Interviewer: The target is a bacterial carrier domain-containing protein: MNKDEILSKLTGIFREELDNDEIVLTPETTAEDVEEWDSLSHIQLIVAVEKAFGIRFTSSEIRSWNDVGEMIDSITSK

The starting binder is an antibody Fv, numbered sequentially along each chain: VH: QVQLVQSGAEVKKPGASVKVSCKASGYTFTDYDLNWMRQAPGQGLEWMGWINTSTGLTKYADKFQGRVTFTLDTSISTAYMELSRLRSDDTAVYYCAREDDGYGAFDYWGQGTLVTVSS VL: DVVMTQSPLSLPVTLGQPASISCRSSQSLLDFYGNTVLHWYLQKPGQSPQLLIYKVSNRFSGVPDRFSGSGSGTDFTLKISRVEAEDVGVYYCMQTLQFPDTFGQGTKLEIK

Predicted starting complex, target first:
């Protein structure tokens, strides 16, 4: 799955989990850019991403991400 | 049996660089992240940074940003830490440690590598 | 950065007596998963650090049950119920809530 396909799939997951069909993700998107992305929804988003891609992230991986692009890089390494 | 074996002691002059290796055995190298710490003589432990062995992503402590680089050679299950523009206060024992995500802690440590920086 | 403060920094103990080491963090160490990410290490003389306790109170494999950890929020304690000669060394607490990971200053345990 290439990075554009992953970004598209992530956008769908974010829209579903955060109940906001207007969300547009870019590799530069941060949690500050998405109002509904807070400490509670963060856990929900991570679980949904792991399930949708059939992967697991480490706690340090999750803590390391500055933006969606770094999350995508973690997904492609799996 | 999990083991991290580091390269031998080094003596460097100020301004030089050092590259310390950390060879893993007894487990799948890319399943566990690595952290680097150092300990100056008679002092406590200081975290230098982290590397994801799957992705190569790194985070460095601010004081080392711009001077330290972590790299991997996954074909030989080995991580490297390179510290440049060495100063006398970089004299320390340098450690690599494996991070277990389930524990959230560093469960296995290398034996340490003494780096001495003197004129 | 999360500051970790240990006390005492020097702990002389009579063999067979209990010992207690305090670690205080500058902020709560509770993560989003409900784990408190505070860990304890022992560095015996001339050796690398070794993991004793992870996530406040869980003993790592092979650690004797005379070691126990407790605490919550910002205040944590490592206890040794009966100190043995092999327990000599420097004890460190460490947090892994956020980068940079940070250690306490260390507590040197000695037999008096």
């Amino acid at each position: 799955m290439n990075k554009d396909e992953i970004l598209s799939k992530l956008t769908g997951i974010f829209r579903e989990e955060l109940d906001n069909d207007e969300i547009v993700l870019t590799p530069e998107t941060t949690a500050e850019d998405v109002e509904e992305w807070d400490s509670l929804s963060h856990i929900q988003l991570i679980v949904a991403v792991e399930k949708a891609f059939g992967i697991r992230f480490t706690s340090s991986e999750i803590r390391s991400w500055n933006d969606v692009g770094e999350m995508i890089d973690s997904i492609t390494s799996k | 049996q999990v083991q991290l074996v580091q390269s031998g002691a080094e003596v460097k002059k100020p301004g030089a660089s050092v590259k310390v290796s950390c060879k893993a055995s007894g487990y799948t190298f890319t399943d566990y992240d690595l952290n680097w710490m150092r300990q100056a003589p008679g002092q406590g432990l200081e975290w230098m940074g982290w590397i994801n062995t799957s992705t190569g992503l790194t985070k460095y402590a601010d004081k080392f940003q711009g001077r330290v680089t972590f790299t991997l050679d996954t074909s030989i299950s080995t991580a490297y830490m390179e510290l440049s523009r060495l100063r006398s206060d970089d004299t320390a024992v340098y450690y690599c440690a494996r991070e277990d995500d389930g524990y959230g802690a560093f469960d296995y440590w290398g034996q340490g590598t003494l780096v001495t920086v003197s004129s | 950065d999360v500051v970790m403060t240990q006390s005492p920094l020097s702990l002389p103990v009579t063999l067979g007596q209990p010992a207690s080491i305090s670690c205080r963090s500058s902020q709560s160490l509770l993560d989003f998963y409900g784990n408190t990410v505070l860990h304890w290490y022992l560095q015996k003389p001339g050796q690398s650090p070794q993991l004793l306790i992870y996530k406040v109170s869980n003993r790592f494999s092979g650690v004797p049950d005379r070691f126990s950890g407790s605490g919550s929020g910002t205040d944590f304690t490592l206890k040794i119920s009966r100190v043995e000669a092999e327990d000599v060394g420097v004890y460190y607490c460490m947090q892994t809530l956020q980068f940079p990971d940070t250690f306490g200053q260390g507590t040197k345990l000695e037999i008096k």

Where do they meet?

Designer: On a mostly helical surface. The heavy chain covers target T58 to E61 and S64, reaching N66 and S77. Light CDR-L3 gathers around target R63, while CDR-L1 meets target S39, H42 and I43. All structures and effects on binding here are computed predictions, not measurements.

Interviewer: What does light F32D do as a first step?

Designer: It is predicted to bind far better, and becomes the best design so far. The CDR-L1 phenylalanine lies against target S39, H42 and I43, whereas aspartate keeps to S39 and hydrogen-bonds to it. Light Y33 gains contact with target I43, although heavy K59 loses its hydrogen bond to target N66. A polar partner may suit the serine's hydroxyl.

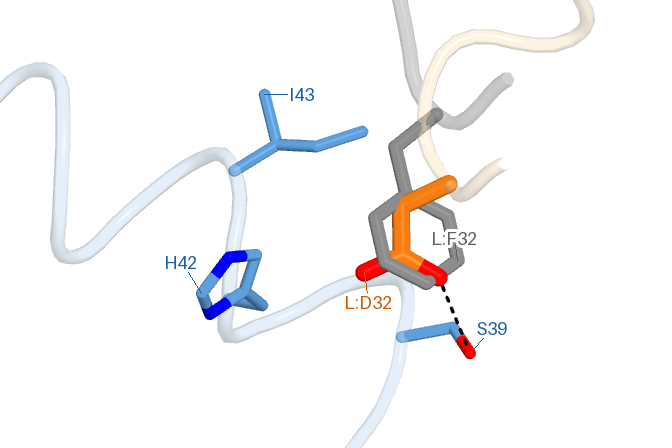
Light F32D beside target S39, H42 and I43, with the old side chain gray, the new one orange and target residues blue. These views use one predicted model apiece and draw its polar contacts as dashes; a bond that most other predictions lack is treated as absent in the text.

Interviewer: And heavy D33E, in CDR-H1?

Designer: That is predicted to destabilize the complex greatly, so it is dropped. Both acids hydrogen-bond to target T58, but the longer glutamate brings its charge near target E61. Repulsion may contribute, though other contacts also change, with heavy W50 losing its packing against E61.

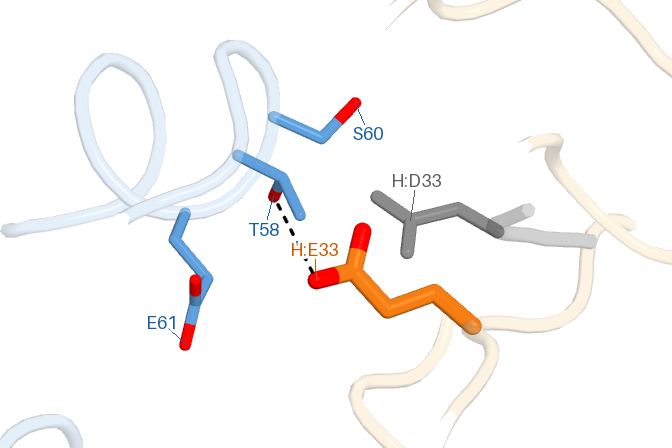
Heavy D33E with target T58, S60 and E61.

Interviewer: What about heavy K59R with light Y33F/T96W/D101Q?

Designer: Predicted binding is far worse, and no reliable pose emerges. Beforehand, heavy K59 forms a salt bridge with target E70, as light D101 does with target R63. Neutral glutamine cannot keep the latter, and tryptophan might crowd R63, but no single mutation can be blamed.

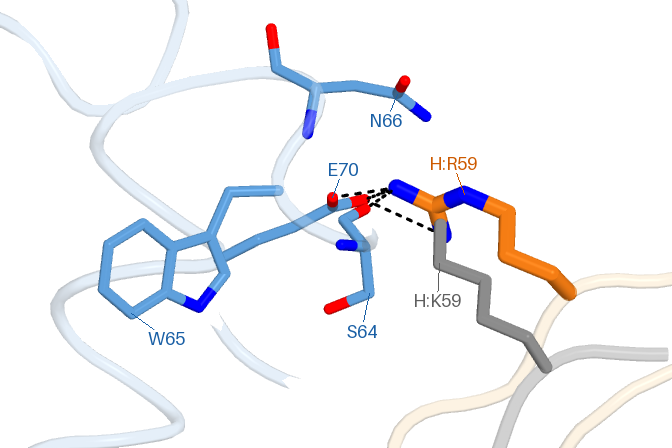
Heavy K59R with target S64, W65, N66 and E70.

Interviewer: How does light D32P/T96A fare?

Designer: It too is predicted to bind much worse, and its placement is uncertain. Proline cannot supply aspartate's hydrogen bond to target S39 and may distort the loop. Light T96 only grazes target R63 beforehand, but its replacement could also matter.

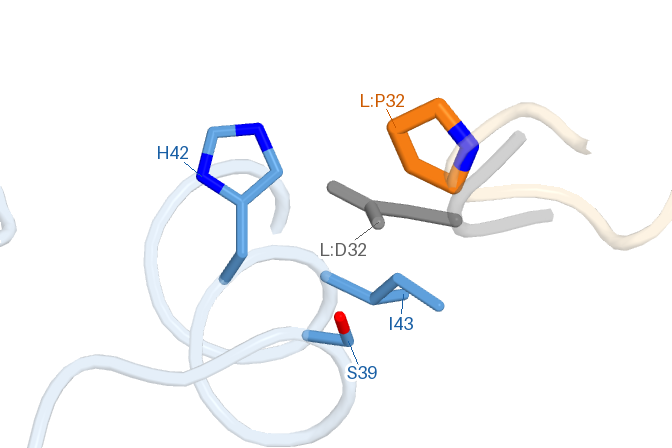
Light D32P, laid onto the earlier design's pose, with target S39, H42 and I43.

Interviewer: What happens with heavy D33E/Y103L/G104L and light Y33W?

Designer: The combination is predicted to stabilize the complex, and all four mutations carry forward. Light W33 extends the tyrosine's contact with target I43 to I46, plausibly covering more hydrophobic surface. In CDR-H3, heavy L104 just reaches target S59, while heavy position 103 still has no lasting contact. Heavy E33 packs against target T58 and keeps the hydrogen bond, but again sits near target E61. It is unfavorable alone, so its companions probably compensate.

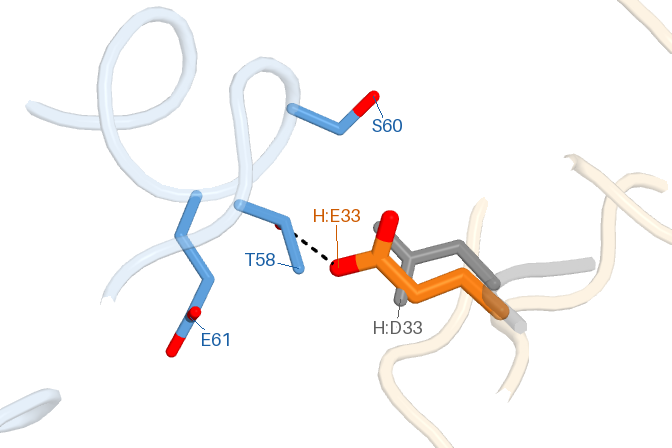
Heavy D33E in this combination, with target T58, S60 and E61.

Interviewer: And heavy L57F with light D32Y?

Designer: Predicted binding is essentially unchanged, and neither is kept. Heavy F57, in CDR-H2, trades target S74 for D73 and S77. Light Y32 spreads from target S39 onto H42 and I43, and light W33 gains target V47. Broader contact need not mean a better design.

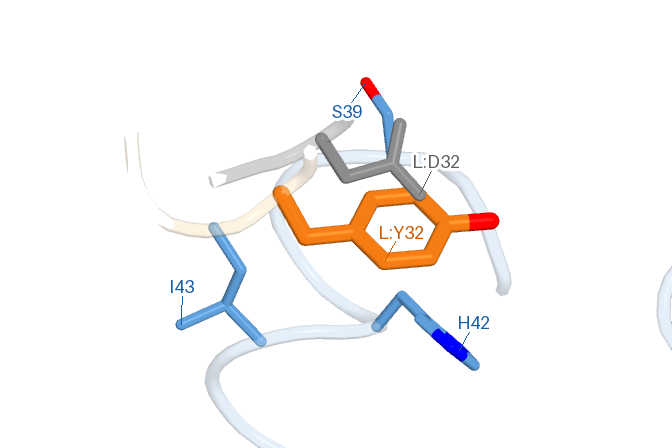
Light D32Y with target S39, H42 and I43.

Interviewer: What comes of heavy D101R/L104I with light F99Y/D101N?

Designer: This variant is predicted to bind far worse. Heavy D101 hydrogen-bonds to target S59, whereas arginine forms a salt bridge with target E50 and approaches the like charge of target R56. Heavy I104 and light Y99 both touch target R63, but the salt bridge from light D101 to R63 becomes a hydrogen bond. The whole pose shifts, and the new contacts apparently fail to repay the losses.

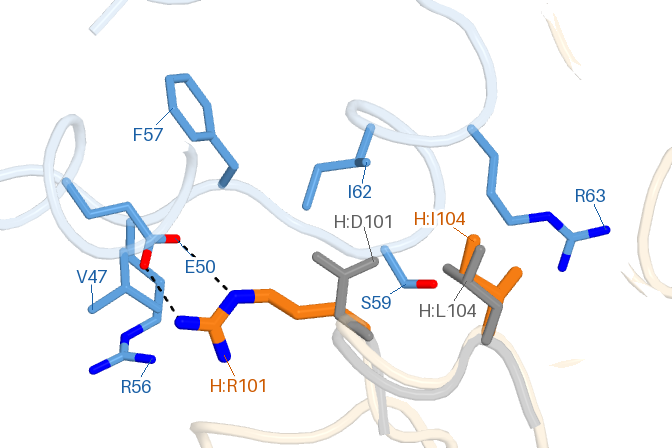
Heavy D101R/L104I, with the old binder laid onto the new pose, near target E50, R56, S59, I62 and R63.

Interviewer: What about light Q98W alone?

Designer: It is predicted to destabilize the complex severely, leaving no dependable pose. This CDR-L3 glutamine only brushes target R63, so lost contact explains little. Perhaps the bulky ring disturbs the loop around that arginine.

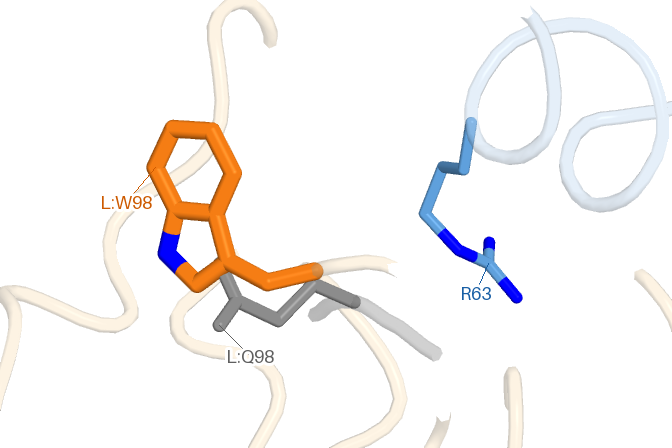
Light Q98W with target R63.

Interviewer: The next step joins heavy E33Q/W50F and light D32N/L97G. What happens?

Designer: It is predicted to bind much worse, and the antibody cannot be placed with confidence. Heavy W50, in CDR-H2, normally rests on target S60, E61 and S64, which a smaller ring may cover less well. The step also neutralizes the acids facing target T58 and S39 and may loosen CDR-L3, so the causes are entangled.

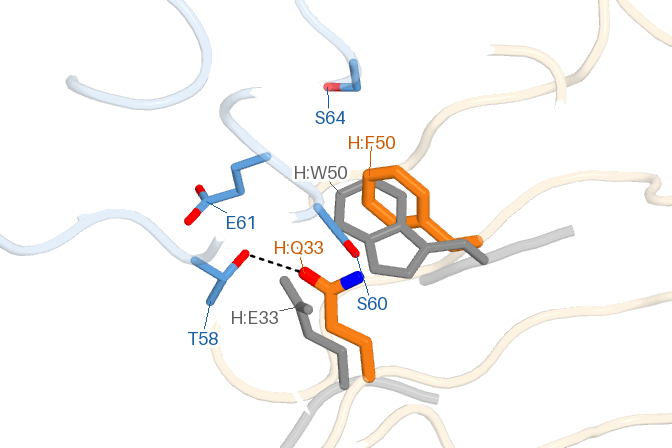
Heavy E33Q/W50F with target T58, S60, E61 and S64.

Interviewer: And light V56A/Q98E?

Designer: This pair is predicted to bind better and joins the best design so far. Light position 56, in CDR-L2, makes no persistent contact either way, and light E98 skims target R63 as glutamine does. The contacts don't explain the gain, though extra negative charge near the arginine could help.

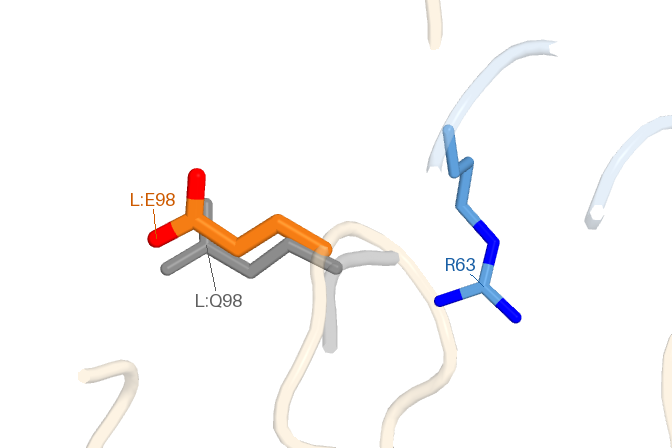
Light Q98E with target R63.

Interviewer: How about heavy K59N with light W33I?

Designer: A large destabilization is predicted. Asparagine loses the lysine's salt bridge to target E70 and its hydrogen bond to the backbone of target S64. Isoleucine keeps target I43 but loses I46. Both replacements seem to lack reach.

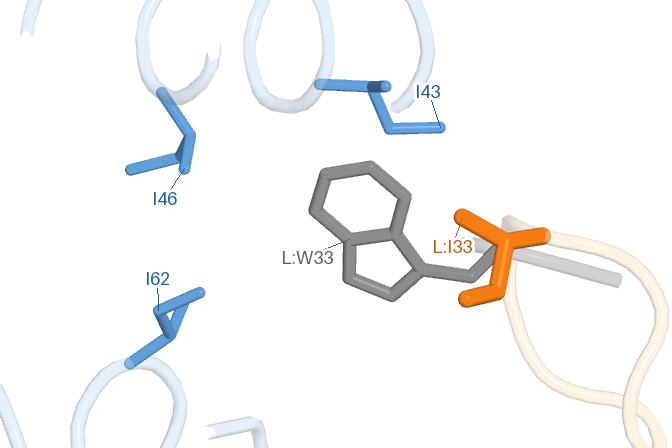
Light W33I with target I43, I46 and I62.

Interviewer: What follows from heavy W50H/N52L with light T96Q/F99Q?

Designer: Far worse predicted binding, without a trustworthy pose. Heavy W50 and light F99 together cover target S60, E61, R63 and S64, and more polar replacements may undo that packing. Heavy N52, near target E61, and light T96, whose backbone hydrogen-bonds to target R63, change too, so their share is unknown.

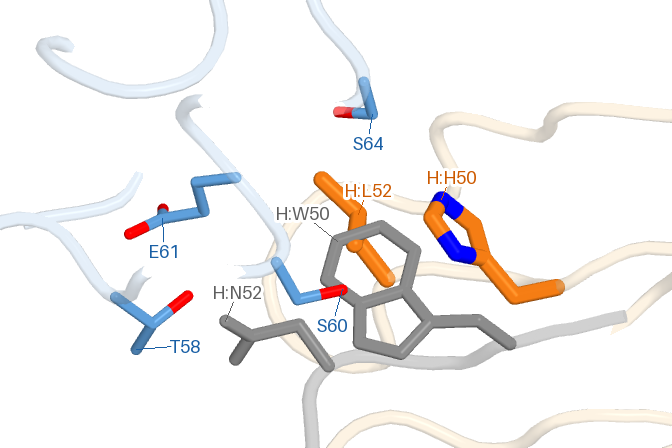
Heavy W50H/N52L with target T58, S60, E61 and S64.

Interviewer: And heavy E33R with light F99L?

Designer: They are predicted to destabilize the complex sharply, and the pose is unresolved. Arginine could in principle attract target E61, but it may be too long for the space beside target T58. Meanwhile, leucine removes the aromatic face lying against target S60, R63 and S64.

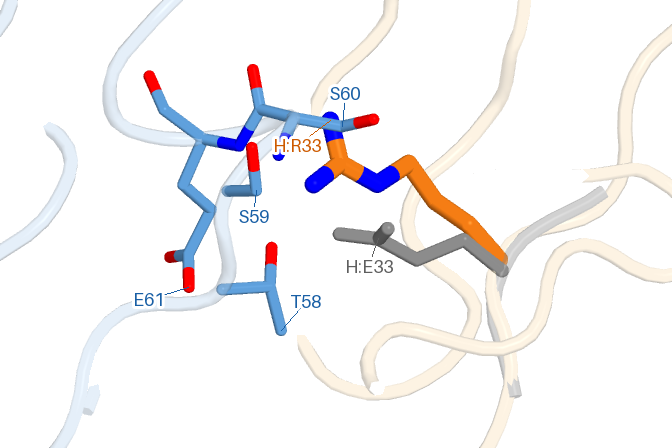
Heavy E33R, laid onto the earlier design's pose, with target T58, S59, S60 and E61.

Interviewer: What does heavy D100N/G102D do?

Designer: It is predicted to stabilize the complex, and both mutations stay. Neither CDR-H3 position touches the target consistently, before or after, but heavy N52 gains a hydrogen bond to target E61. The effect may be indirect, through the loop's shape or the placement of its charge.

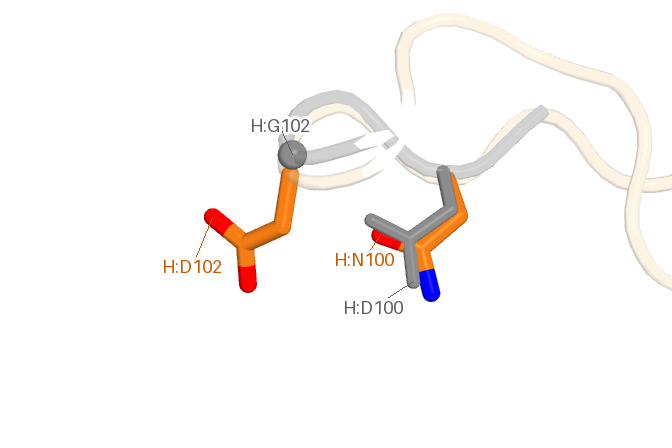
Heavy D100N/G102D, with no target residue close enough to draw.

Interviewer: What about light D32M/L97R?

Designer: The pair is predicted to bind far worse. Methionine lies against target H42 and I43 but gives up the hydrogen bond to S39. Light R97 hardly touches target R63, though it adds positive charge nearby. The links from heavy N52 to target E61 and from heavy K59 to target E70 also disappear, suggesting a wider disturbance.

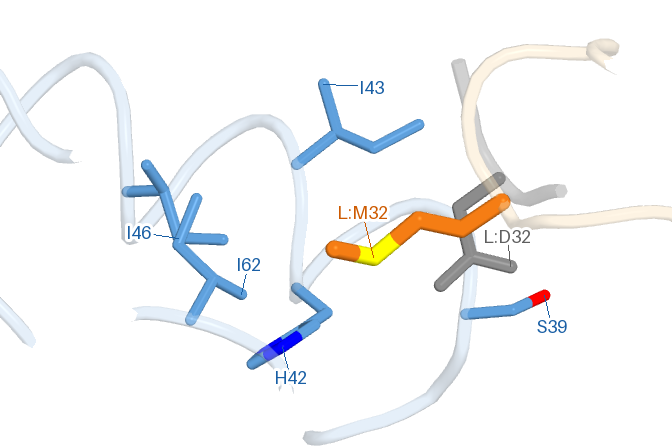
Light D32M with target S39, H42, I43, I46 and I62.

Interviewer: And light W33M/T96D?

Designer: Much worse binding is predicted. Light D96 adds a salt bridge to target R63, but methionine holds only target I43, where tryptophan also reaches I62. Light D32 loses target S39, and heavy N52 loses its hydrogen bond to target E61. Those losses appear to outweigh the new charge pair.

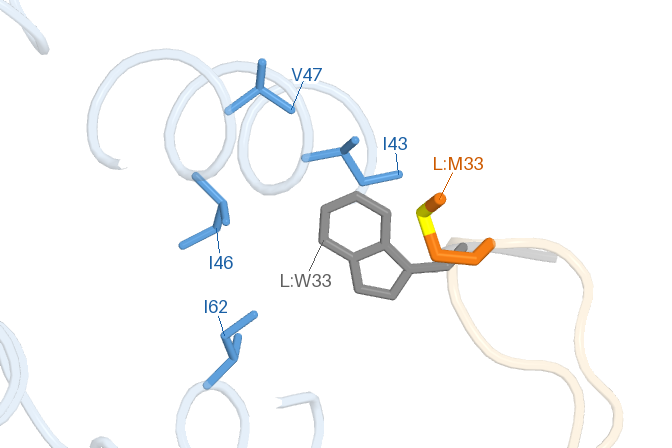
Light W33M with target I43, I46, V47 and I62.

Interviewer: How does heavy W50A fare?

Designer: It is predicted to destabilize the complex greatly, with no convincing pose. Alanine is presumably too small to replace the ring across target S60, E61 and S64. Here the mutation comes alone, so the loss can be assigned to this position.

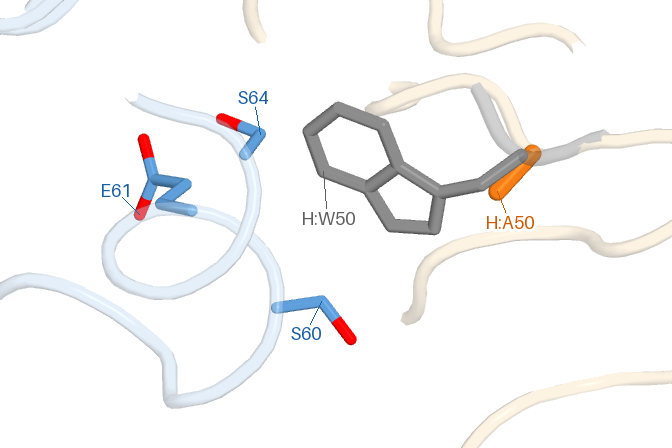
Heavy W50A, laid onto the earlier design's pose, with target S60, E61 and S64.

Interviewer: Which design is best overall?

Designer: The one carrying heavy D33E/D100N/G102D/Y103L/G104L and light F32D/Y33W/V56A/Q98E. It is predicted to bind far better than the start, with a confidently modelled interface.

Its sequence is: VH: QVQLVQSGAEVKKPGASVKVSCKASGYTFTDYELNWMRQAPGQGLEWMGWINTSTGLTKYADKFQGRVTFTLDTSISTAYMELSRLRSDDTAVYYCARENDDLLAFDYWGQGTLVTVSS VL: DVVMTQSPLSLPVTLGQPASISCRSSQSLLDDWGNTVLHWYLQKPGQSPQLLIYKASNRFSGVPDRFSGSGSGTDFTLKISRVEAEDVGVYYCMQTLEFPDTFGQGTKLEIK

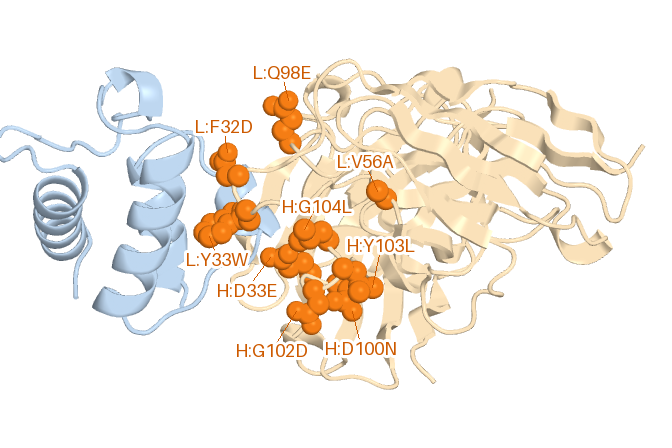
The final complex, with the target pale blue, the binder pale orange and side chains that differ from the start as orange spheres.

Interviewer: So what does this target want from a binder?

Designer: The predictions favor an aromatic center, with heavy W50 and light F99 over target S60, E61, R63 and S64. Around it they favor polar partners: light D32 for target S39, heavy D101 for target S59, heavy E99 for target S60 and heavy N52 for target E61. Opposite charges pair light D101 with target R63 and heavy K59 with target E70, while a large ring at light 33 covers the hydrophobic patch around target I43.

They disfavor shrinking heavy W50 or putting tryptophan at light 98. With less certainty, since the mutations come in groups, they also disfavor removing the acid at position 101 of either chain, shortening heavy K59, or replacing light W33 or F99 with nonaromatic side chains. New salt bridges are best avoided when they come at the expense of these established contacts.